# Nanobody mutants against a DUF2384 domain-containing protein, swap by swap

The target is a DUF2384 domain-containing protein from Pseudomonadota, and the binder is a nanobody (VHH).

Target sequence: MLKRAPRPTADRAKVLSQALSQVAGRLEIGPTEIGQIVGVSQPTASRLLHGSYNLKETGKEWELSTHLVRLYRSLFSLVGGDEALARGWLRSANDAFFGQRPIDVIKRIDGLLNVCDYLDTHRARV

Starting nanobody, the first template: DVQLQASGGGSVQAGGSLRLSCVASQNISDFFFVGWYRQVPGSQRERVALILDNTIYYAGSVEGRFTISRDNAKNSIYLQMNNLKPEDSAVYYCRAKDLKDYWGQGTQVTVSS

Computed backbone of the complex, before any changes:
């Protein structure tokens, strides 16, 4: 009856890939847009969202996916757990982003980081 | 802590109008979202109208009849309700949220046929 600790690298890849898939589902972001946000092809994004591909820790795709998961967690907290409001916020033109929709802004690397920082600034107020 | 005081409810006939007010005890101009919910006995609170960051959300059932606004100088949030219907009868609660979630005590709206 010997139990061993989970292997860190394989477990992290699976955990982030599952988190990204859940975020995509909750925000209703499809494979085409996921690929644009995290820097993978649409077929790779489709496999990732269906659970037949895991992100690799050595790529930019990992870093961008981590930021998208952070974005979701910040947004979910700010809307009080209301996922319909989170989806609406992402798709509404917003003066903080010069009239652009956040869902479009996050398709650029700098835009993704800026939206994360914007949401984190709201969470840091008090 | 922030305290929210809701007022402006009452009884009106169908087709009438009411204006709800919610006054905050502190500055809430930078809160991520503020707005109005309503609840009938035996049901969950439902969204009515929200100012979410820089955008406004209305429930489909109140579209074109209700208008949310805010006056940051008065720390107040308003809900103008026009063309009221009996199904709008409920307790209306204002809400303001940043990291913490603040609710007003509610104000009763009763719309008779």
């Amino acid at each position: 009856m010997l139990k061993r600790a989970p292997r860190p690298t394989a477990d992290r890849a699976k955990v982030l890939s599952q988190a990204l898939s859940q975020v995509a589902g909750r925000l209703e972001i499809g494979p085409t847009e996921i690929g644009q946000i995290v820097g993978v092809s649409q077929p790779t994004a489709s496999r990732l969202l269906h659970g037949s591909y895991n992100l690799k820790e050595t790529g930019k795709e990992w870093e961008l996916s981590t930021h998208l998961v952070r974005l979701y967690r910040s947004l979910f907290s700010l809307v009080g757990g209301d996922e319909a409001l989170a989806r609406g916020w992402l798709r509404s033109a917003n003066d903080a982003f010069f009239g652009q929709r956040p869902i479009d802004v996050i398709k650029r690397i700098d835009g993704l980081l800026n939206v994360c920082d914007y949401l984190d600034t709201h969470r840091a107020r008090v | 802590d922030v305290q929210l005081q809701a007022s402006g409810g009452g009884s009106v006939q169908a087709g009438g109008s009411l204006r709800l007010s919610c006054v905050a005890s502190q500055n809430i101009s930078d809160f991520f979202f503020v707005g109005w919910y309503r609840q009938v006995p035996g049901s969950q609170r439902e969204r009515v109208a929200l100012i979410l960051d820089n955008t406004i959300y209305y429930a489909g059932s109140v579209e074109g009849r209700f208008t949310i606004s805010r006056d940051n100088a008065k720390n107040s949030i308003y809900l103008q309700m026009n063309n009221l219907k009996p199904e709008d009868s409920a307790v209306y609660y204002c809400r303001a949220k940043d990291l913490k979630d603040y609710w007003g005590q509610g104000t009763q709206v009763t719309v008779s046929s």

Nothing here was measured: both the structures and the verdicts on binding come from computed models of the complex. Residues are numbered sequentially along each chain as shown.

## F33S + L50R

In the template, the binder's Phe33 (CDR1) packed against the target's Val79, and its Leu50 (CDR2) packed against the target's Leu85. This mutant changed both to polar residues, Ser33 and Arg50. F33S + L50R vs. the template: much weaker, as predicted. Neither new side chain could be placed reliably, so there are no new contacts to read. A likely reason is that small polar and charged groups are poor replacements for nonpolar ones beside Val79 and Leu85, though the pair doesn't say which swap hurt. The template stayed as it was.

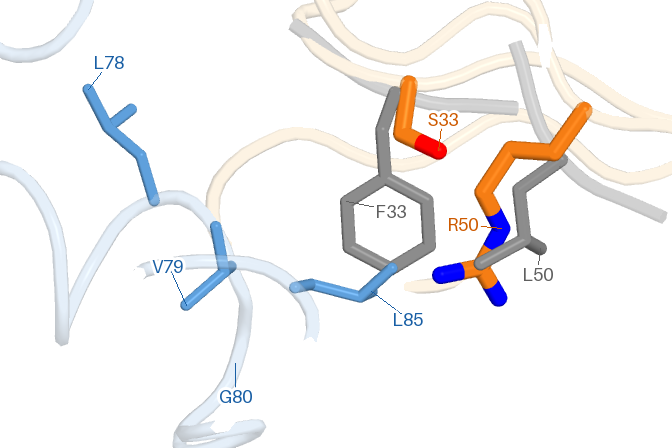
Close-up of F33S and L50R near the target's Leu78, Val79, Gly80 and Leu85, with old side chains in gray, new ones in orange and target residues in blue. Only one of the repeated predictions is pictured each time, with dashes for its possible hydrogen bonds; the text counts only contacts that most of the models share.

## D30N

The binder's Asp30 (CDR1) sat against the target's Arg125, with a salt bridge from its side chain and a hydrogen bond from its backbone. Asn30 is similar in size but has no charge. Modeling suggested that, upon D30N, the binder retained its affinity for the target. Asn30 still packed on Arg125, but the salt bridge and the backbone hydrogen bond were gone. Perhaps the remaining packing makes up for the lost charge pairing. With no gain, the template was kept.

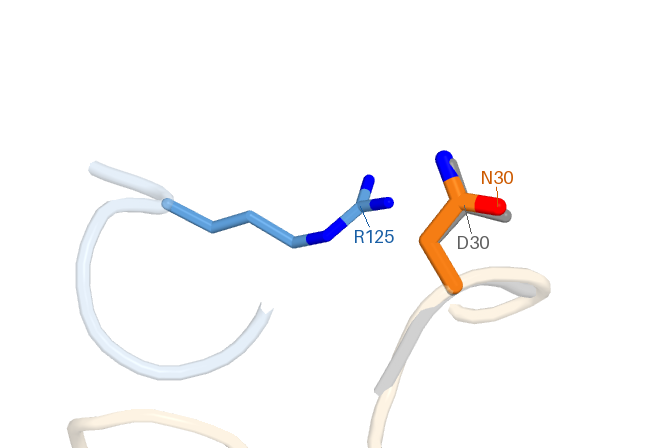
Close-up of D30N beside the target's Arg125.

## D30S + R95L

Here the same Asp30 became the shorter Ser, while the binder's Arg95 (CDR3), which made only slight contact with the target's Gly80, became Leu. Per the model, D30S + R95L probably impairs recognition of the target, and by a large margin. Neither new residue had a dependable position. Since D30N also removed the charge at no cost, charge loss alone probably isn't the explanation; the shorter Ser or the Arg95 swap may be. The template was unchanged.

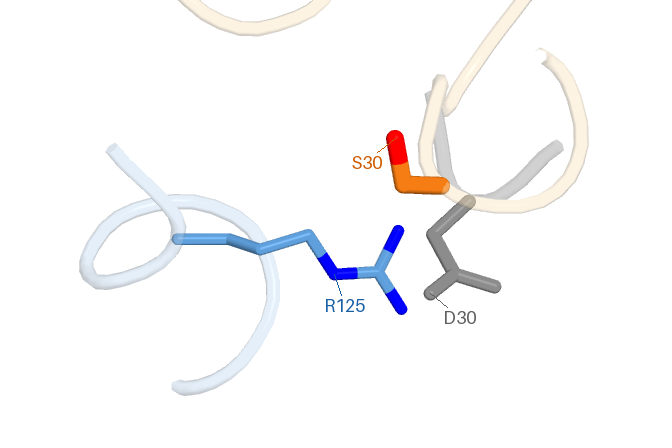
Close-up of D30S beside the target's Arg125.

## D98V

The binder's Asp98 (CDR3) made light contact with the target's Leu78 and Val126. Val98 replaces the acid with a nonpolar side chain. The D98V mutant's predicted affinity for the target decreased sharply. The model gave no trustworthy placement for Val98, so the contacts don't explain the drop. One possibility is that this spot needs some polarity even though its neighbors include nonpolar residues. The template carried on without the swap.

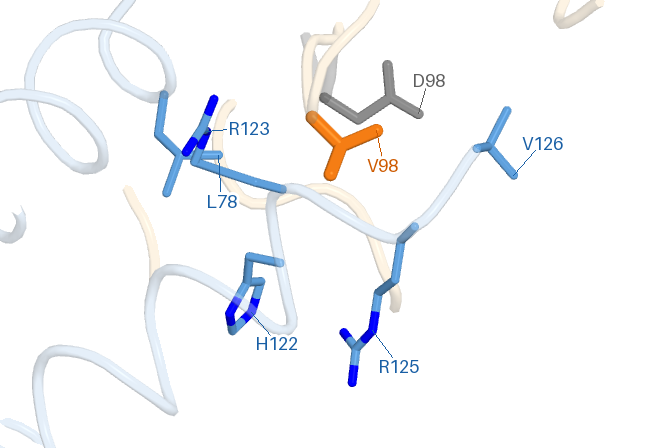
Close-up of D98V near the target's Leu78, His122, Arg123, Arg125 and Val126.

## L52V + R95S

The binder's Leu52 (CDR2) packed on the target's Leu85 and Trp89, and Arg95 again lay lightly against Gly80. This mutant trimmed both, to Val52 and Ser95. When L52V + R95S was modeled, the complex with the target was strongly destabilized. Val52 kept Leu85 but lost Trp89, and Ser95 had no steady contact. Elsewhere, the binder's Tyr57 gained a hydrogen bond to Trp89's backbone, while Arg47 lost its packing on Leu85 and Lys97 its hydrogen bond to Ser77's backbone. Val is probably too small to cover both Leu85 and Trp89, but R95S could share the blame. The template held.

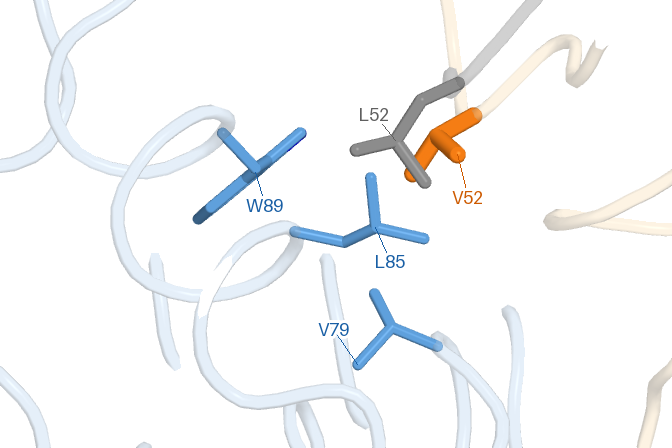
Close-up of L52V near the target's Val79, Leu85 and Trp89.

## F31D + L50Y

The binder's Phe31 (CDR1) lightly touched the target's Arg125, and Leu50 packed on Leu85. The mutant put an acid at 31 and a larger, aromatic Tyr at 50. For F31D + L50Y, predicted binding to the target is far lower. Neither residue settled into a reliable position. An acid near Arg125 looks reasonable on charge alone, so the result isn't explained by the contacts, and the two swaps can't be separated. The template remained the same.

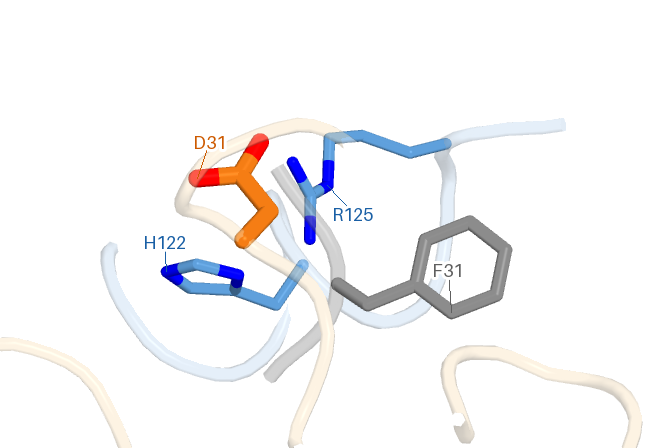
Close-up of F31D, laid onto the earlier design's pose, near the target's His122 and Arg125.

## F32L

The binder's Phe32 (CDR1) packed on five target residues: Leu75, Leu78, Trp89, Leu119 and His122. Leu32 is still nonpolar but smaller, and has no ring. F32L vs. the template: much weaker, according to the model. Leu32 had no dependable placement. Because this was a single swap, the predicted loss belongs to it, and the likely reason is that Leu can't replace the size and aromatic surface of Phe. The template kept Phe32.

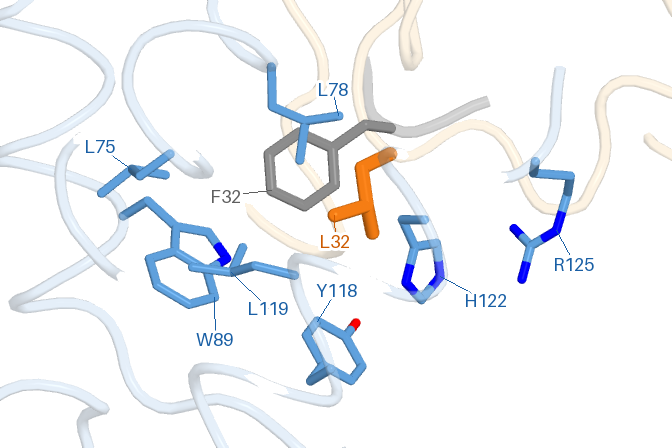
Close-up of F32L near the target's Leu75, Leu78, Trp89, Tyr118, Leu119, His122 and Arg125.

## D98S

Back to Asp98, with its light contacts to Leu78 and Val126, this time replaced by the small, polar Ser. Modeling suggested that, upon D98S, the binder gained affinity for the target. Ser98 lay lightly against Ser77, Leu78, His122 and Val126. Phe32 and Lys97 now also packed on Val79, while Asp30's backbone hydrogen bond to Arg125 and Leu99's packing on Arg123 were lost. Ser may suit the spot because it is small and uncharged yet still polar, which Val is not. D98S became part of the template.

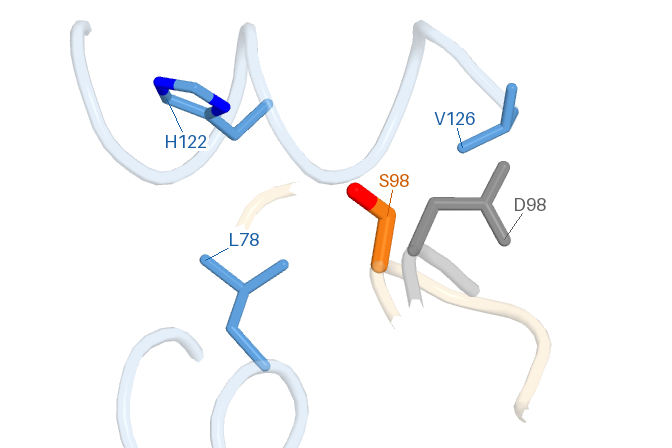
Close-up of D98S near the target's Leu78, His122 and Val126.

## T55I + L99S

In the new template, the binder's Thr55 (CDR2) packed on the target's Ser92, and Leu99 (CDR3) made light contact with Ser77, Leu78, Arg123 and Val126. The swaps made position 55 nonpolar and position 99 polar. Per the model, T55I + L99S probably leaves recognition of the target intact. Ile55 reached Trp89 as well as Ser92; Ser99 packed on Arg123 and hydrogen-bonded to Arg125's backbone. Those look like useful contacts, but they brought no predicted gain here, and the contact list doesn't say why. The template did not take them up.

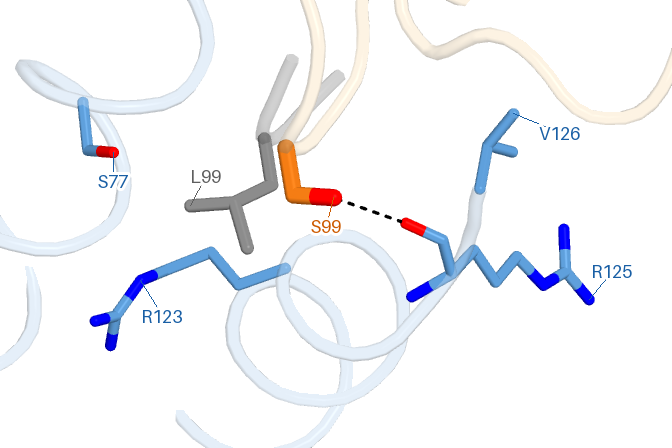
Close-up of L99S near the target's Ser77, Arg123, Arg125 and Val126.

## N54T + K97F

The binder's Asn54 (CDR2) hydrogen-bonded to the target's Asn94 and Tyr118 and packed on Asn94. Lys97 (CDR3) hydrogen-bonded to Ser77's backbone and packed on Val79 and Gly80. They became Thr54 and Phe97. The N54T + K97F mutant's predicted affinity for the target decreased markedly. Thr54 kept a hydrogen bond to Asn94 and added one to Asp95's backbone, but lost Tyr118. Phe97 packed on Leu78, Val79 and Gly80, and Thr55 gained a hydrogen bond to Ala93's backbone. On contacts alone this looks respectable, so the size of the drop is unexplained. The template was left alone.

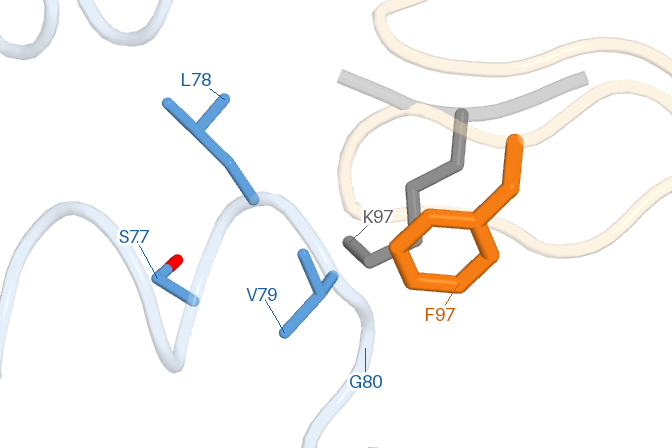
Close-up of K97F near the target's Ser77, Leu78, Val79 and Gly80.

## F33L + K97L

Phe33 still packed on Val79, and Lys97 had the contacts just described. Both became Leu. When F33L + K97L was modeled, the complex with the target was stabilized. Leu33 made light contact with Leu78, Val79 and Leu85, while Leu97 packed on Leu78 and Val79 and gave up the hydrogen bond to Ser77. Asp30 regained packing on Arg125, and Phe32 lost Val79. A medium-sized nonpolar side chain probably suits the Leu78/Val79 patch, though neither swap was tested alone. Both went into the template.

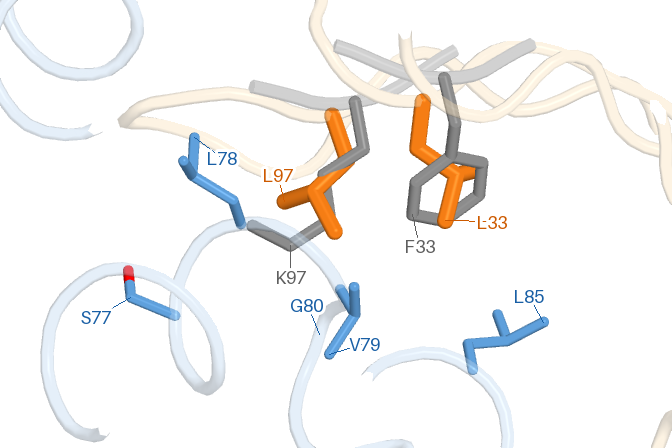
Close-up of F33L and K97L near the target's Ser77, Leu78, Val79, Gly80 and Leu85.

## F32L, on the updated template

Phe32 still packed on Leu75, Leu78, Trp89, Leu119 and His122, now with Ser98, Leu33 and Leu97 around it. The same Leu swap was modeled again. For F32L, predicted binding to the target is much lower. Leu32 again had no reliable placement. The earlier inference still fits: Leu lacks the bulk and the ring. Phe32 stayed in the template.

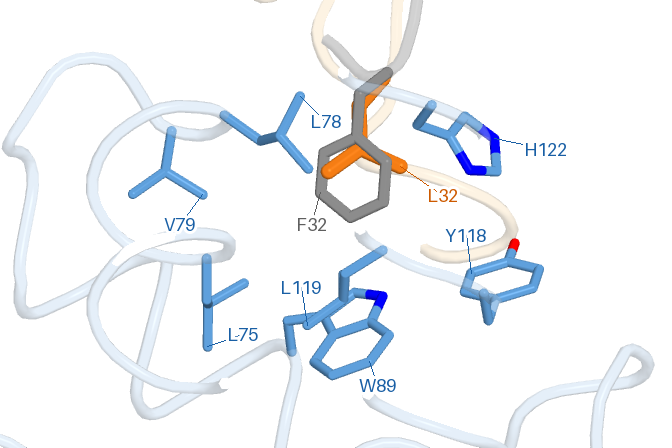
Close-up of F32L on the updated template, near the target's Leu75, Leu78, Val79, Trp89, Tyr118, Leu119 and His122.

## L97D

Leu97, new to the template, packed on the target's Leu78 and Val79. This mutant put an acid there. L97D vs. the template: much weaker in the model. Asp97 made a hydrogen bond to Gly80's backbone but lost the packing on both nonpolar residues. Phe32 gained Val79, Leu33 gained Leu85 and Leu99 gained Arg123, while Asp30 lost its packing on Arg125 and Arg47 its packing on Asp82. A charged side chain is probably a poor match for Leu78 and Val79. The template kept Leu97.

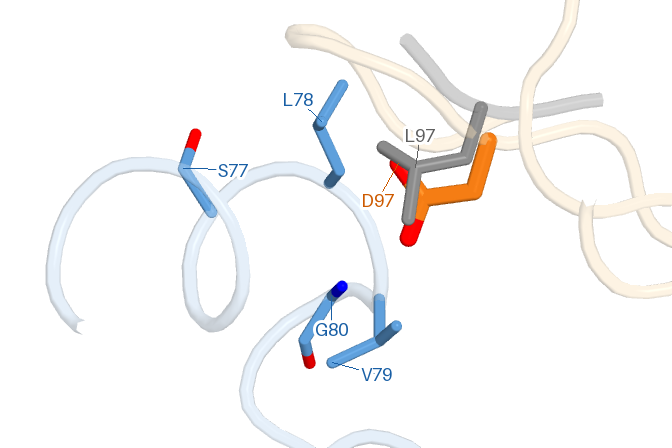
Close-up of L97D near the target's Ser77, Leu78, Val79 and Gly80.

## R95K + S98N

Arg95 lightly touched Gly80, and Ser98 lightly touched Ser77, Leu78, His122 and Val126. The swaps were Lys95, which keeps the positive charge, and the larger Asn98. Modeling suggested that, upon R95K + S98N, the binder lost much of its affinity for the target. Lys95 had no steady contact. Asn98 hydrogen-bonded to His122's backbone and packed on Val126, and Leu52 gained Val79, but Arg47 lost its packing on Asp82. Asn may be too large for the spot, but R95K could equally be responsible. The template was retained.

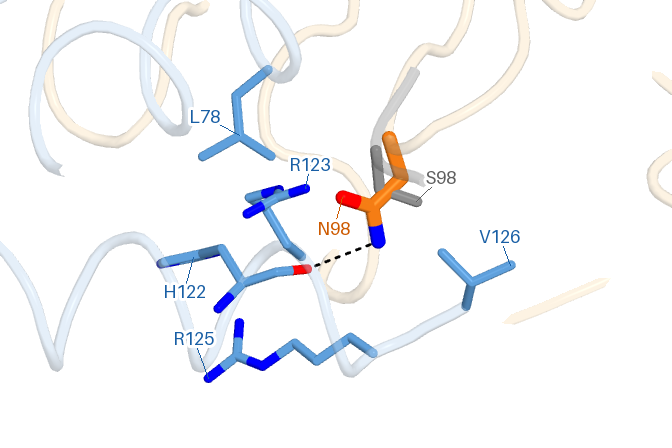
Close-up of S98N near the target's Leu78, His122, Arg123, Arg125 and Val126.

## D53Y

The binder's Asp53 (CDR2) hydrogen-bonded to the target's Trp89, Asn94 and Tyr118, and packed on Trp89 and Tyr118. Tyr53 is bulkier, aromatic and uncharged. Per the model, D53Y probably impairs recognition of the target severely. Tyr53 had no trustworthy position. As a single swap, it ties the loss to this residue; the likely reason is that Tyr can't stand in for a compact acid that serves three polar partners. Asp53 remained.

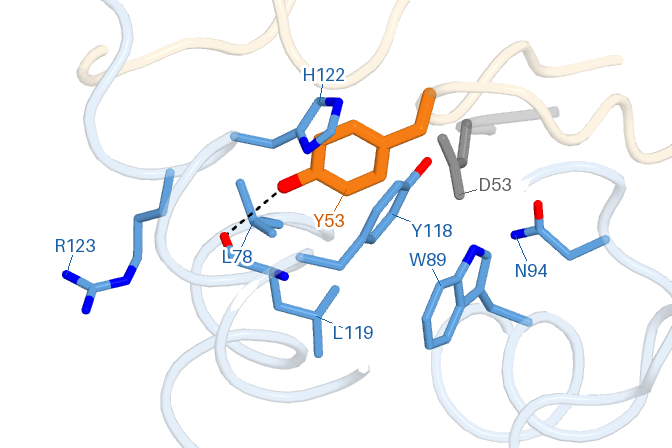
Close-up of D53Y near the target's Leu78, Trp89, Asn94, Tyr118, Leu119, His122 and Arg123.

## F32L + Y57R

This mutant paired the Leu32 swap with a change at the binder's Tyr57 (CDR2), which packed on the target's Leu85 and became Arg. The F32L + Y57R mutant's predicted affinity for the target decreased greatly. Neither new side chain was placed with any certainty. F32L alone had already produced a large predicted loss, which could account for this one, so Y57R can't be judged. The template didn't change.

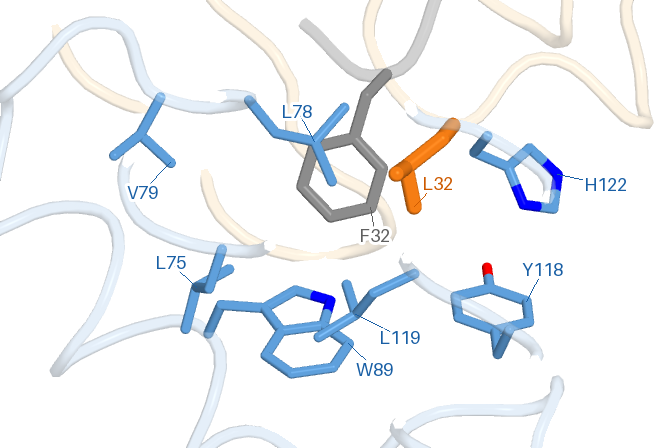
Close-up of F32L, from the mutant that also carried Y57R, near the target's Leu75, Leu78, Val79, Trp89, Tyr118, Leu119 and His122.

## T55I + L99S, on the updated template

The pair seen earlier was modeled again, now alongside Leu33 and Leu97. Thr55 packed on Ser92, and Leu99 lightly touched Arg123 and Val126. When T55I + L99S was modeled, the complex with the target was stabilized. Ile55 packed on Trp89 and Ser92, Ser99 hydrogen-bonded to the backbones of Arg125 and Val126, and Ser98 gained a hydrogen bond to His122's backbone. Ile's larger nonpolar surface probably suits Trp89, but the two swaps weren't separated, and their benefit seems to depend on the template. Both were carried forward.

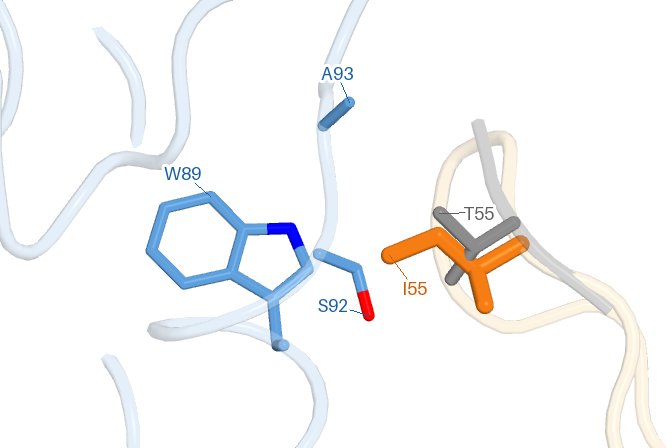
Close-up of T55I near the target's Trp89, Ser92 and Ala93.

## F32S + R95S

Phe32 kept its five packing partners, and Arg95 lightly touched Val79 and Gly80. Both became Ser. For F32S + R95S, predicted binding to the target is far lower. Neither Ser could be positioned with confidence. A small polar residue probably can't fill the role of Phe32, given that even Leu failed to in the models, though R95S may have contributed. The template stood.

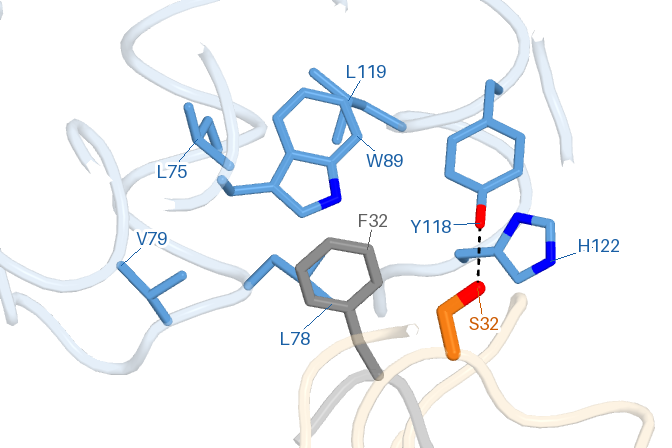
Close-up of F32S near the target's Leu75, Leu78, Val79, Trp89, Tyr118, Leu119 and His122.

## I55R + K100R

Ile55 packed on Trp89 and Ser92, while the binder's Lys100 (CDR3) had no steady contact with the target. Both became Arg. I55R + K100R vs. the template: equivalent, as predicted. Arg55 kept Ser92 and hydrogen-bonded to Ala93's backbone but lost Trp89. Arg100 lightly touched Val126, and Tyr57 gained a hydrogen bond to Ser92. The new polar contacts may offset the lost nonpolar packing. The template was kept.

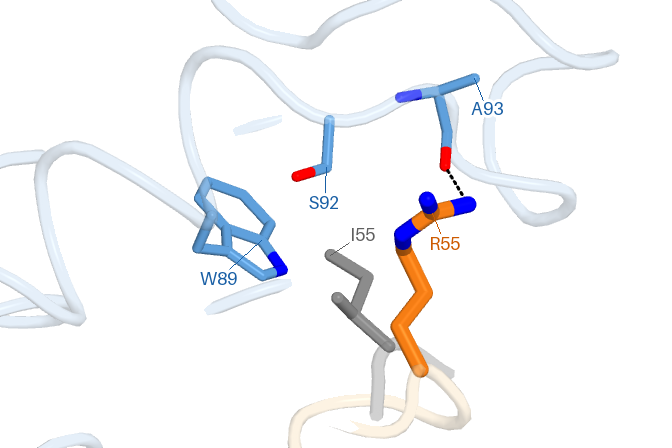
Close-up of I55R near the target's Trp89, Ser92 and Ala93.

## The final design

The best design was therefore the template carrying F33L, T55I, K97L, D98S and L99S, predicted to bind far better than the starting nanobody.

Final sequence: DVQLQASGGGSVQAGGSLRLSCVASQNISDFFLVGWYRQVPGSQRERVALILDNIIYYAGSVEGRFTISRDNAKNSIYLQMNNLKPEDSAVYYCRALSSKDYWGQGTQVTVSS

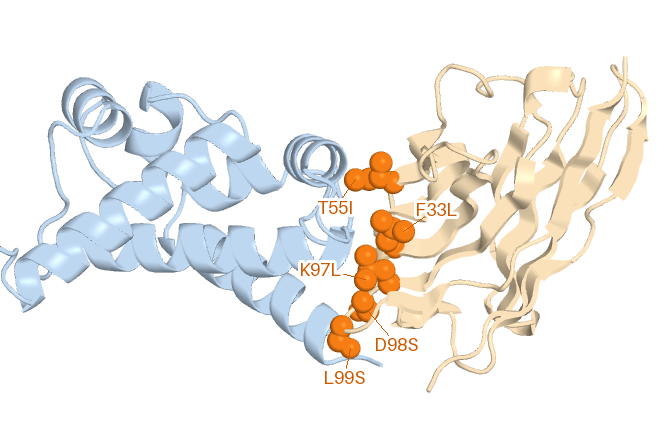
The whole final complex, with the target in pale blue, the binder in pale orange and the side chains that differ from the start as orange spheres.

## What this target wants from a binder

The predictions favor a large aromatic anchor at position 32, set among the target's Leu75, Leu78, Trp89, Leu119 and His122. Leu failed there every time, and Ser fared no better in a double mutant. They also favor a compact acid at 53 for Trp89, Asn94 and Tyr118; Tyr there was costly by itself.

Near Leu78 and Val79, position 97 favors Leu and should avoid Asp. Phe97 came with a large loss too, but only alongside N54T. Leu at 33 looks suitable, though it was only tested together with K97L. At 50 and 52, keeping Leu against Leu85 is the cautious choice, since every change there came with a loss, always in a pair.

Position 98 favors a small polar residue: Ser helped, Val hurt, and the larger Asn did poorly alongside R95K. Ser99 can reach the backbone at the target's C-terminal end, but its benefit was never separated from that of Ile55. Position 55 itself looks tolerant.

At 30, Asn did as well as Asp, so the salt bridge to Arg125 seems dispensable. Arg95 is best left alone for now: all its swaps accompanied large losses, but none was tested singly. Arg47, with its salt bridge to Asp82, was never varied, so its importance remains a guess.